# Refining a minibinder against a FAS1-like dehydratase domain

The binder covers a broad surface on its target, a FAS1-like dehydratase domain-containing protein from Actinomycetota. An exposed strand edge offers backbone hydrogen bonds, neighbouring helices present hydrophobic side chains, and the surrounding loops add polar and charged groups. The binder, 78 residues long, meets this surface with three helices, a long loop and a short strand.

Target sequence: MSTGTFETVAERGRLRFFAEVIGDADPIRTDLAAARAAGYDDLPVPPTFLMGLDAERPDGFGYLTEMGVDLRHVLHGTQAFDYHRVAVANEPLTYRSRIDDVFEKSGGALQFIVRTVEVRDAADAPVADLRSTIIERRPRSAA

Starting binder: MSIIERFFKIFYLLFGALFGLSGSGEKKIDLSTEENFQALINLARKMAKTASPEDRKELEEFVKVVEETSAELKRLEQ

Modelled complex:
Amino acid sequence: MSTGTFETVAERGRLRFFAEVIGDADPIRTDLAAARAAGYDDLPVPPTFLMGLDAERPDGFGYLTEMGVDLRHVLHGTQAFDYHRVAVANEPLTYRSRIDDVFEKSGGALQFIVRTVEVRDAADAPVADLRSTIIERRPRSAA
Amino acid sequence: MSIIERFFKIFYLLFGALFGLSGSGEKKIDLSTEENFQALINLARKMAKTASPEDRKELEEFVKVVEETSAELKRLEQ
């Protein structure tokens, strides 16, 4: 079930701040000359930054709330990455997402939602796939 | 934007950064570990210190949800 498409970019200022927050002192994260000497056209985007861009999508967490999920009872269970190539700053990126599966455990107390986000470049070539298992704790009596 | 929505935005910005990956291949990360649940609780409590009374209450209820979900997941492993 498709849950929408949006376009974004990884901005240099955001990448530099991200590197500072996580304590990544590698010069390729912040210094264009270092990044270009390492073979990148701009600051390389760490794979987990791509996950953060998805959290800033225009509809917020609508992909969950529109299916009746209560964010107050949600946790992130697993996160998988399939990274096809390194994206760089200012490169246009298209995010397409879908819900792949919904299932329950513990007699309906836990709902599991499997979601895939496909990140593609301007040529519609794959950049990354981000796969999440999200857990919603539900009251048993509602089942 | 609710305080829980803000919590998840902050969490995903910080959390995603901690799993640095090489530029190729597939990697899967289990986030239902005791360490990660404690990190969620720590973040929620930190946000609660400067929150309004209403937002603090909501964050404290969320901490209970994290604790209860952790316990339920452990039962499933048995």

Every structure and outcome here is predicted, and none comes from a measurement.

## Trial 1: E72D

E72D, in the binder's third helix, leaves the design about as likely to bind, by the model. Glu72 hydrogen-bonds to target Ser106 and rests against that residue and Leu110. The shorter aspartate gives up these contacts but forms a salt bridge with target Arg137. One polar interaction appears to compensate for the other, and the starting design is kept.

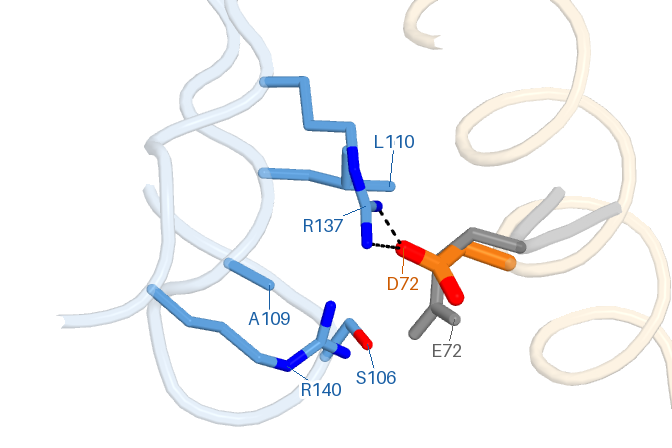
E72D near target Ser106, Leu110 and Arg137, with the old side chain gray, the new one orange and target residues blue. Each close-up shows one of several predicted models, with close polar atoms joined by dashes; the text follows the consensus of the predictions, so the two can differ.

## Trial 2: L76E

With L76E, the model finds the design far more likely to bind. Near the end of the third helix, Leu76 lies against target Lys105, whereas glutamate hydrogen-bonds to both the side chain and backbone of target Ser106. A carboxylate seems well suited to this polar loop.

The binder also shifts, changing its strand register, meaning which residues pair across the two backbones. Binder Lys27 moves from target Phe81 to Tyr83, and binder Ile29 now pairs with Phe81. The gain may therefore extend beyond the local bonds. This becomes the best design so far.

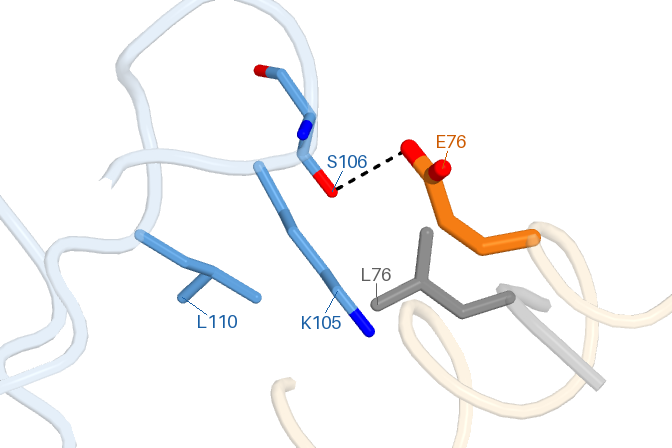
L76E beside target Lys105, Ser106 and Leu110.

## Trial 3: G23Q

G23Q makes no appreciable difference to the modelled likelihood of binding. Gly23, in the binder's long loop, only grazes the target. Glutamine reaches target Ile22, Pro46 and Pro47, with hydrogen bonds to Thr48 and Arg29. The contacts do not explain why these additions bring no benefit, and glycine stays.

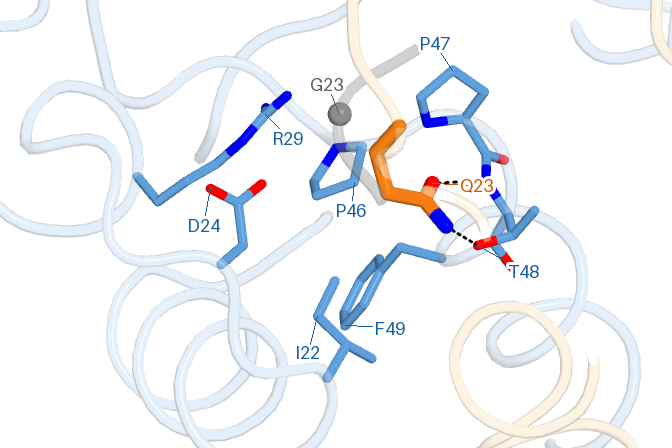
G23Q among target Ile22, Arg29, Pro46, Pro47 and Thr48.

## Trial 4: G16W, K27F and E76R

Together, G16W, K27F and E76R make binding far less likely, by the model. In the binder's loop, Trp16 touches target Met51, His76 and Phe81, among others, where glycine makes little contact. Phe27 leans on target Phe81 and pairs with its backbone in place of Tyr83, as in the starting register.

Binder Arg76 loses the bonds to target Ser106 and brings a positive charge close to target Lys105. Repulsion and the shifted pose could both contribute, but the mutations cannot be judged separately. All are discarded.

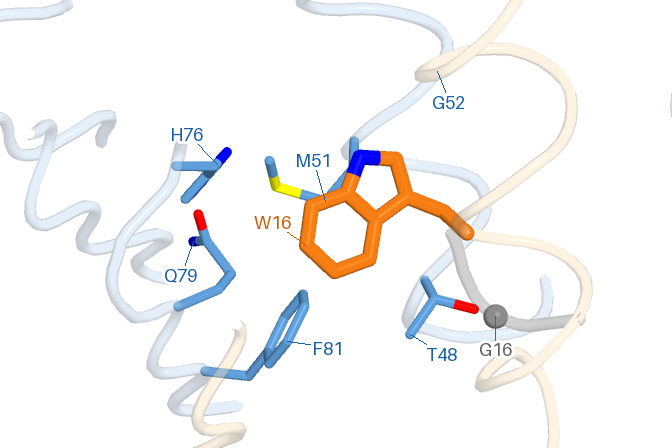
G16W with target Thr48, Met51, His76, Gln79 and Phe81.

## Trial 5: S32D

After S32D, the predicted chance of binding is essentially unchanged. Just past the binder's strand, serine and aspartate both merely brush target Gly77 and Thr78, so the new charge apparently finds no partner. The best design so far still carries only L76E.

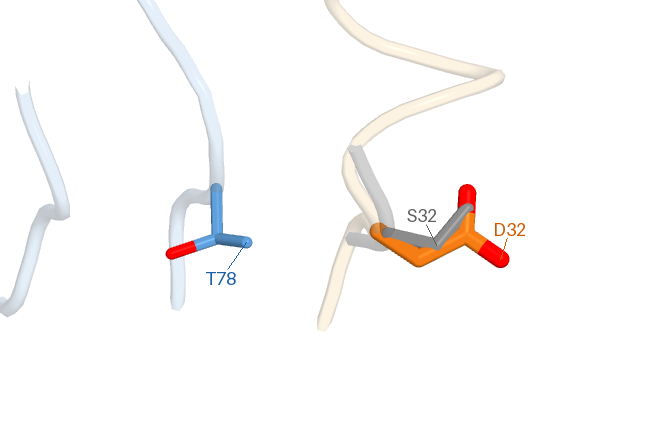
S32D next to target Thr78.

## Trial 6: L13I, E68Y and E72S

The model rates the combination of L13I, E68Y and E72S as much less likely to bind. In the first helix, Ile13 keeps leucine's contacts with target Gly52 and Glu56. In the third, Tyr68 replaces a salt bridge to target Arg137 with simple packing, while Ser72 loses both its own bridge to Arg137 and its hydrogen bond to target Ser106.

Removing both acidic partners of that arginine is a plausible cause, although the strand also slips back to its starting register. None of these mutations is kept.

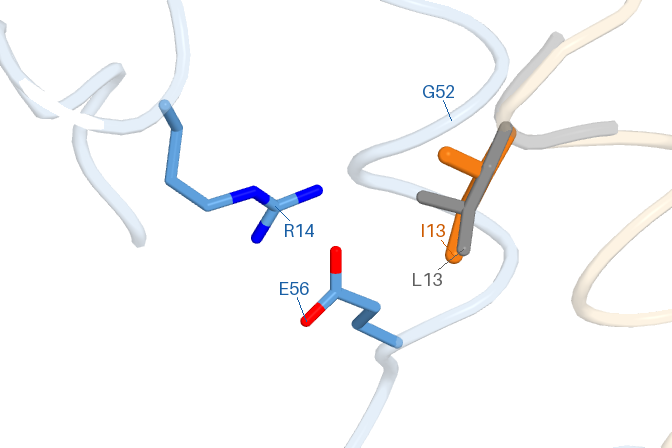
L13I near target Arg14, Gly52 and Glu56.

## Trial 7: S24D

S24D is neutral for the modelled likelihood of binding. Ser24, in the binder's loop, scarcely reaches target Pro47. Aspartate gains a salt bridge with target Arg29 but also sits near target Asp26, so attraction and repulsion may cancel. Serine is retained.

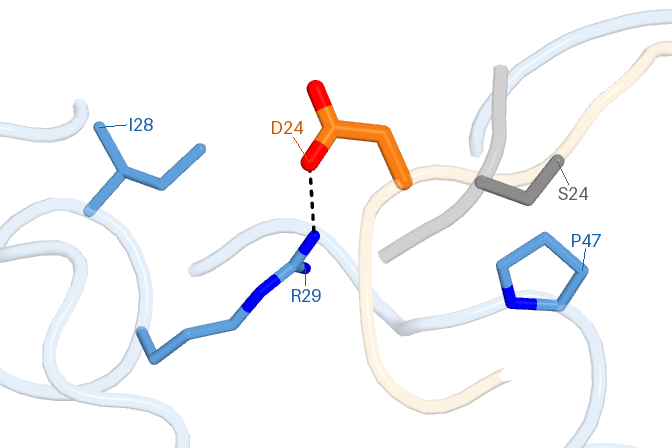
S24D with target Ile28, Arg29 and Pro47.

## Trial 8: L14F, L31Y and N36G

A design carrying L14F, L31Y and N36G is less likely to bind, according to the model. Phe14, in the first helix, gains packing against target Phe17 and Val21. On the strand, Tyr31 still touches target Gln79 but loses the backbone hydrogen bond to it. In the second helix, Gly36 gives up asparagine's contacts with target His76, Gly77 and Thr78.

Losses along the strand edge may outweigh the added packing, and glycine also tends to destabilize helices. The set is dropped.

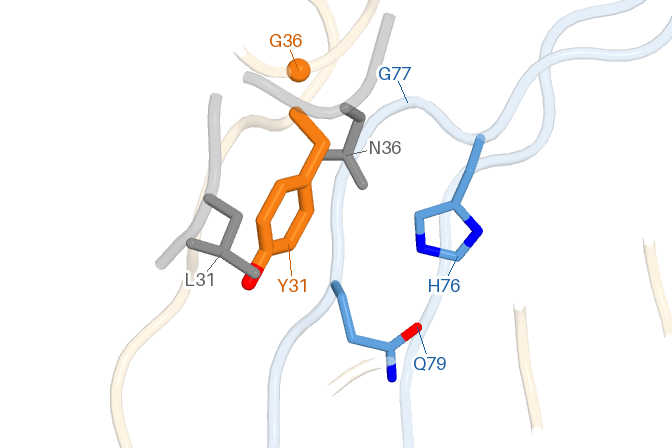
L31Y and N36G near target His76, Gly77 and Gln79, with the old binder laid onto the new pose.

## Trial 9: Y12T

Y12T lowers the predicted likelihood of binding. From the first helix, Tyr12 spans target Met51, Ala55, Phe61 and His76, and hydrogen-bonds to the histidine. Threonine reaches only Met51 and Ala55. Although it too has a hydroxyl, it apparently lacks the length and ring surface this site favors. Tyr12 stays.

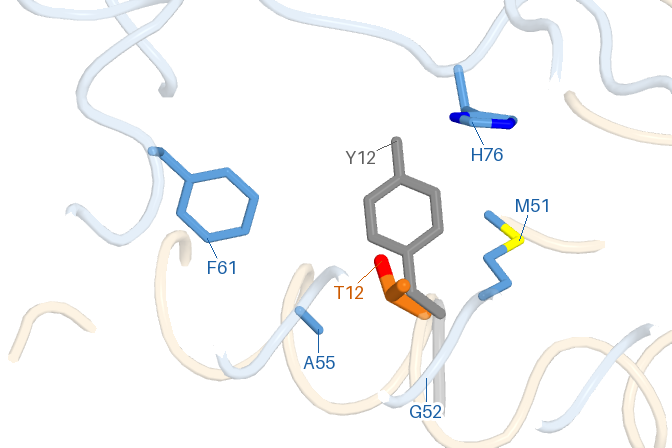
Y12T among target Met51, Ala55, Phe61 and His76.

## Trial 10: F8I, I29V and N36D

Binding becomes less likely in the model with F8I, I29V and N36D. In the first helix, Ile8 keeps contact with target Phe61 but trades Val74 for Leu71. On the strand, Val29 holds its pairing with target Phe81 but no longer touches Tyr83. Binder Asp36 preserves asparagine's packing and adds a hydrogen bond to the backbone of target Thr78.

The smaller hydrophobic side chains may cost more than that bond returns, and the mutations are not carried forward.

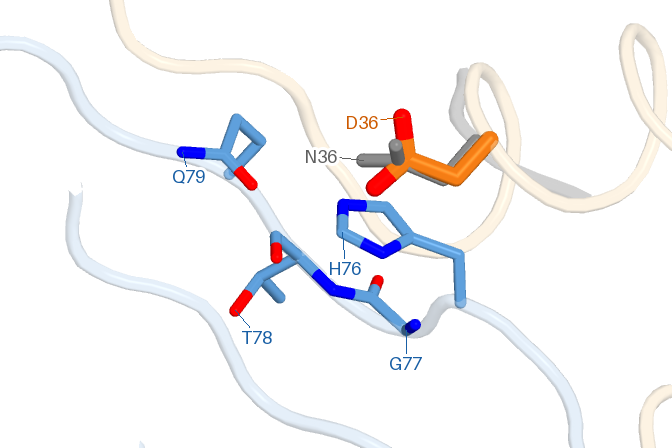
N36D beside target His76, Gly77, Thr78 and Gln79.

## Trial 11: L40V

L40V leaves the design less likely to bind, by the model. Leu40 extends from the second helix to target Leu75 and His76, while valine makes no consistent contact. Both are hydrophobic, so reach is probably what matters, perhaps along with valine's weaker preference for helices. Leucine is kept.

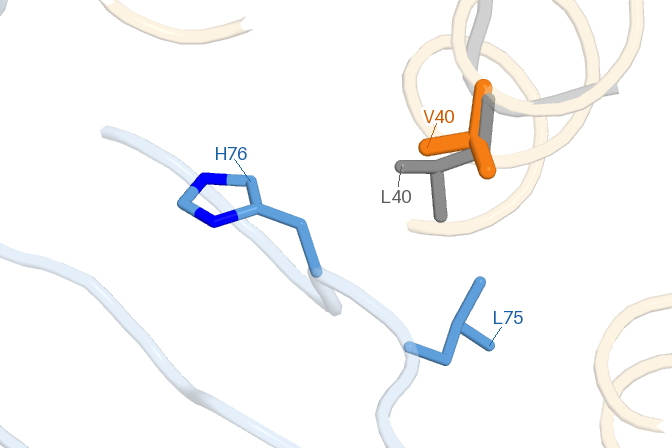
L40V opposite target Leu75 and His76.

## Trial 12: L21I, S22D and L31I

A design carrying L21I, S22D and L31I is more likely to bind, according to the model. In the loop, Ile21 exchanges packing against target Thr48 for a hydrogen bond from its own backbone. Binder Ser22 contacts only target Ile22, whereas Asp22 adds backbone bonds to Thr48, contact with Pro46 and a salt bridge with Arg29, despite lying near target Asp24.

On the strand, Ile31 keeps the backbone bond to target Gln79 without leucine's packing there. Firmer anchoring of the loop may help, though this trial cannot divide the credit. All three mutations join L76E in the best design so far.

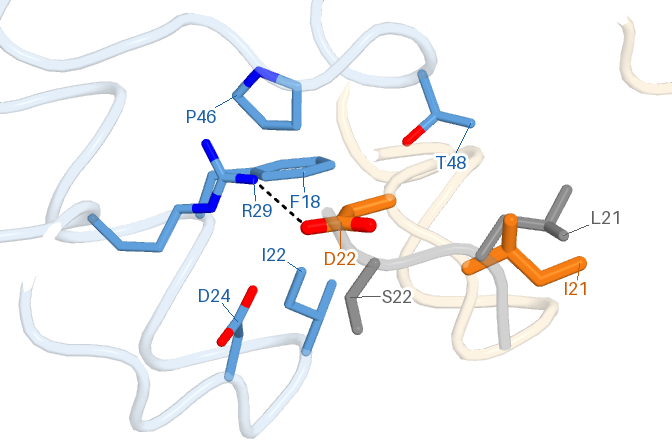
S22D and L21I near target Ile22, Asp24, Arg29, Pro46 and Thr48.

## Trial 13: I21V, E72M and L73I

The model sees about the same chance of binding after I21V, E72M and L73I. Binder Val21 keeps the backbone bond to target Thr48, and binder Ile73 still touches target Leu110. Met72 replaces glutamate's polar bonds to target Ser106 and Arg137 with packing against Leu110 and Arg137, which may be an even trade. The set is not adopted.

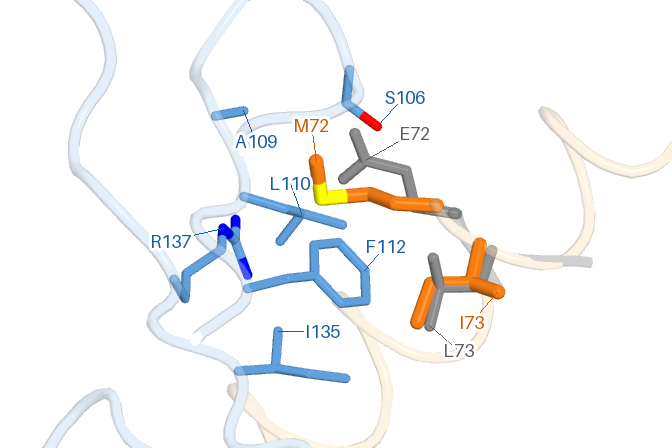
E72M and L73I with target Ser106, Leu110, Ile135 and Arg137.

## Trial 14: S32D

Tried on the updated binder, S32D again makes binding neither more nor less likely in the model. The aspartate remains at the fringe of target Gly77 and Thr78. Some contacts rearrange elsewhere, with binder Lys28 losing its salt bridge to target Asp82 while resting against it. Ser32 remains.

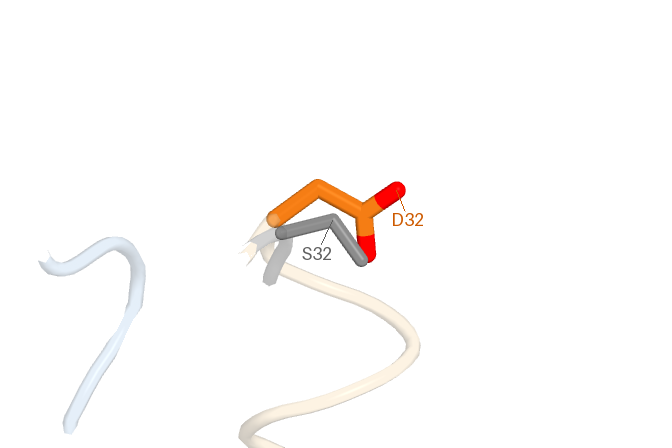
S32D, with no target residue close enough to be drawn.

## Trial 15: K9R

With K9R, the predicted likelihood of binding holds steady. Lys9, in the first helix, hardly engages the target. Arginine lies against target Phe61 and hydrogen-bonds to the backbone of Ala55. The cost of ordering a long, flexible side chain may offset these gains, and lysine stays.

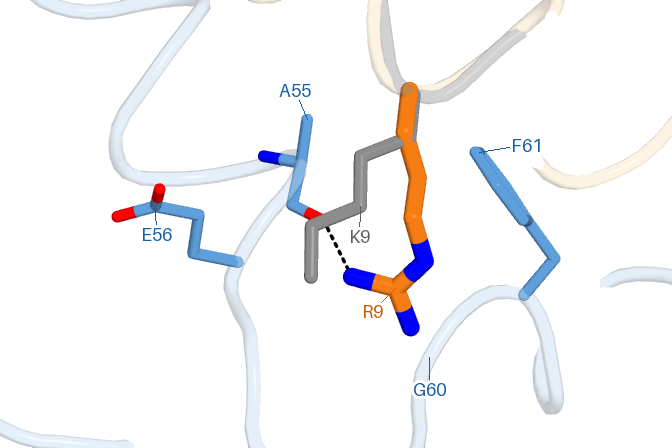
K9R near target Ala55, Glu56 and Phe61.

## Trial 16: S24W

S24W makes the design more likely to bind, by the model. Binder Ser24 now hydrogen-bonds to target Arg29, whereas tryptophan spreads across Arg29, Pro44, Val45, Pro46, Pro47 and Val86. Prolines and valines offer a good nonpolar surface for an indole ring.

Covering this patch seems to outweigh the loss of serine's bond and of the salt bridge from binder Asp22 to Arg29. The aspartate tried earlier at position 24 makes no such packing, which fits its neutral result. Trp24 is carried forward.

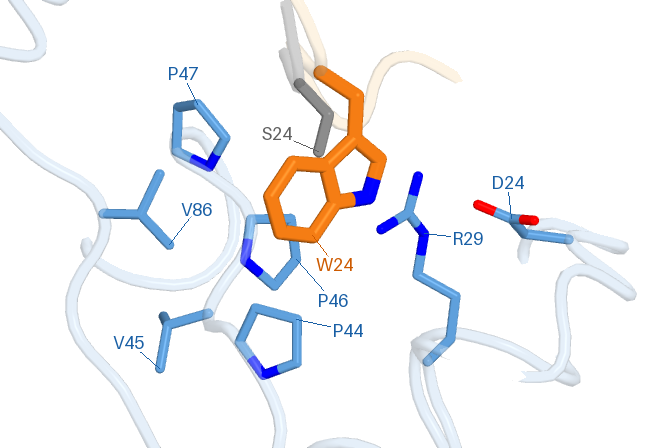
S24W with target Arg29, Pro44, Val45, Pro46, Pro47 and Val86.

## Trial 17: I31L

I31L, which restores the starting residue, makes binding far less likely in the model. Binder Ile31 pairs with the backbone of target Gln79, but leucine pairs with Gly77 and touches His76. Binder Lys27 bonds to target Phe81 again, and binder Ile21 loses its bond to target Thr48.

Isoleucine's branched side chain favors strands and may help hold the newer register. Leucine does pair with Gln79 in earlier designs, so this preference probably depends on the surrounding mutations. Ile31 is retained.

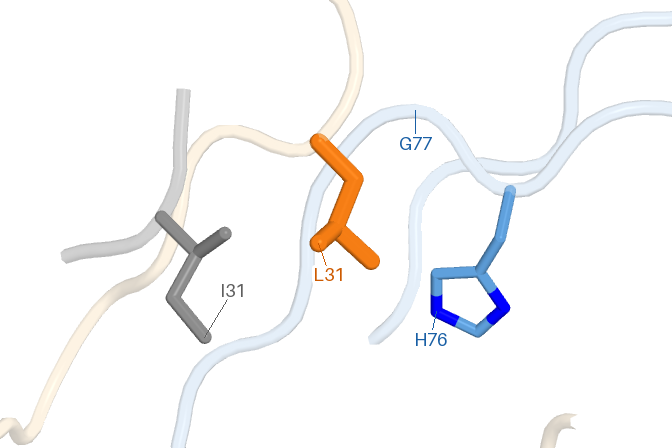
I31L beside target His76 and Gly77, with the old binder laid onto the new pose.

## Trial 18: F8H

The model judges the design less likely to bind with F8H. Histidine keeps phenylalanine's contacts with target Phe61 and Val74 and adds a hydrogen bond to the backbone of Leu71. However, target His76 loses its hydrogen bond with binder Tyr12 and its contact with binder Phe15. A smaller, more polar ring probably suits this hydrophobic site less well, and Phe8 stays.

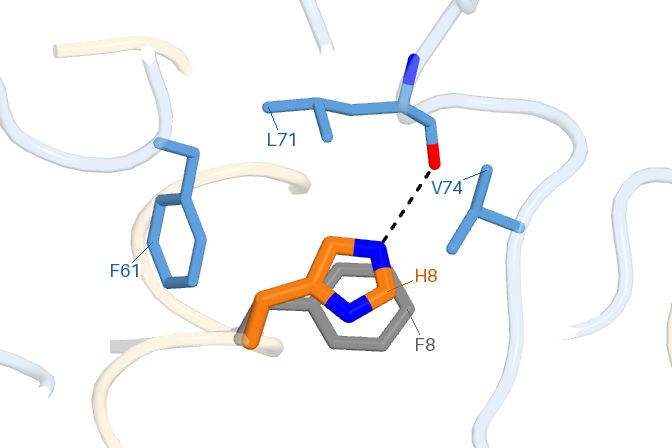
F8H among target Phe61, Leu71 and Val74.

## The resulting design

The best design overall comes from trial 16 and carries L21I, S22D, S24W, L31I and L76E. By the model, it is far more likely to bind than the starting design, and its interface is predicted with confidence.

Final binder: MSIIERFFKIFYLLFGALFGIDGWGEKKIDISTEENFQALINLARKMAKTASPEDRKELEEFVKVVEETSAELKREEQ

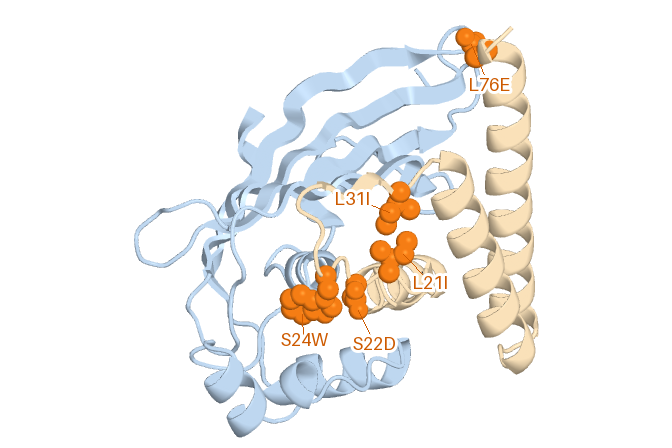
The whole final complex, with the target pale blue, the binder pale orange and side chains that differ from the start as orange spheres.

## What this target wants from a binder

The predictions favor a strand held in one register, with binder Lys27, Ile29 and Ile31 pairing with target Tyr83, Phe81 and Gln79. Every large setback comes with at least a partial return to the starting register. In the final context, position 31 strongly prefers isoleucine to leucine.

Beside the strand, they favor large, mostly nonpolar binder side chains: Phe8 against target Phe61 and Val74, Tyr12 reaching target His76, and Leu40 on target Leu75. In the binder's loop, they favor a broad aromatic ring at position 24 over the proline-rich patch and, less certainly, backbone bonds from positions 21 and 22 to target Thr48. On the third helix, they favor glutamate at position 76, hydrogen-bonded to target Ser106.

The predictions argue against shortening binder positions 12 and 40 or making position 8 polar. Combined mutations also suggest avoiding a positive charge near target Lys105, glycine at binder position 36, and the loss of both acidic partners of target Arg137. Extra contacts at binder positions 9 and 23, or a negative charge at 32, bring no predicted advantage.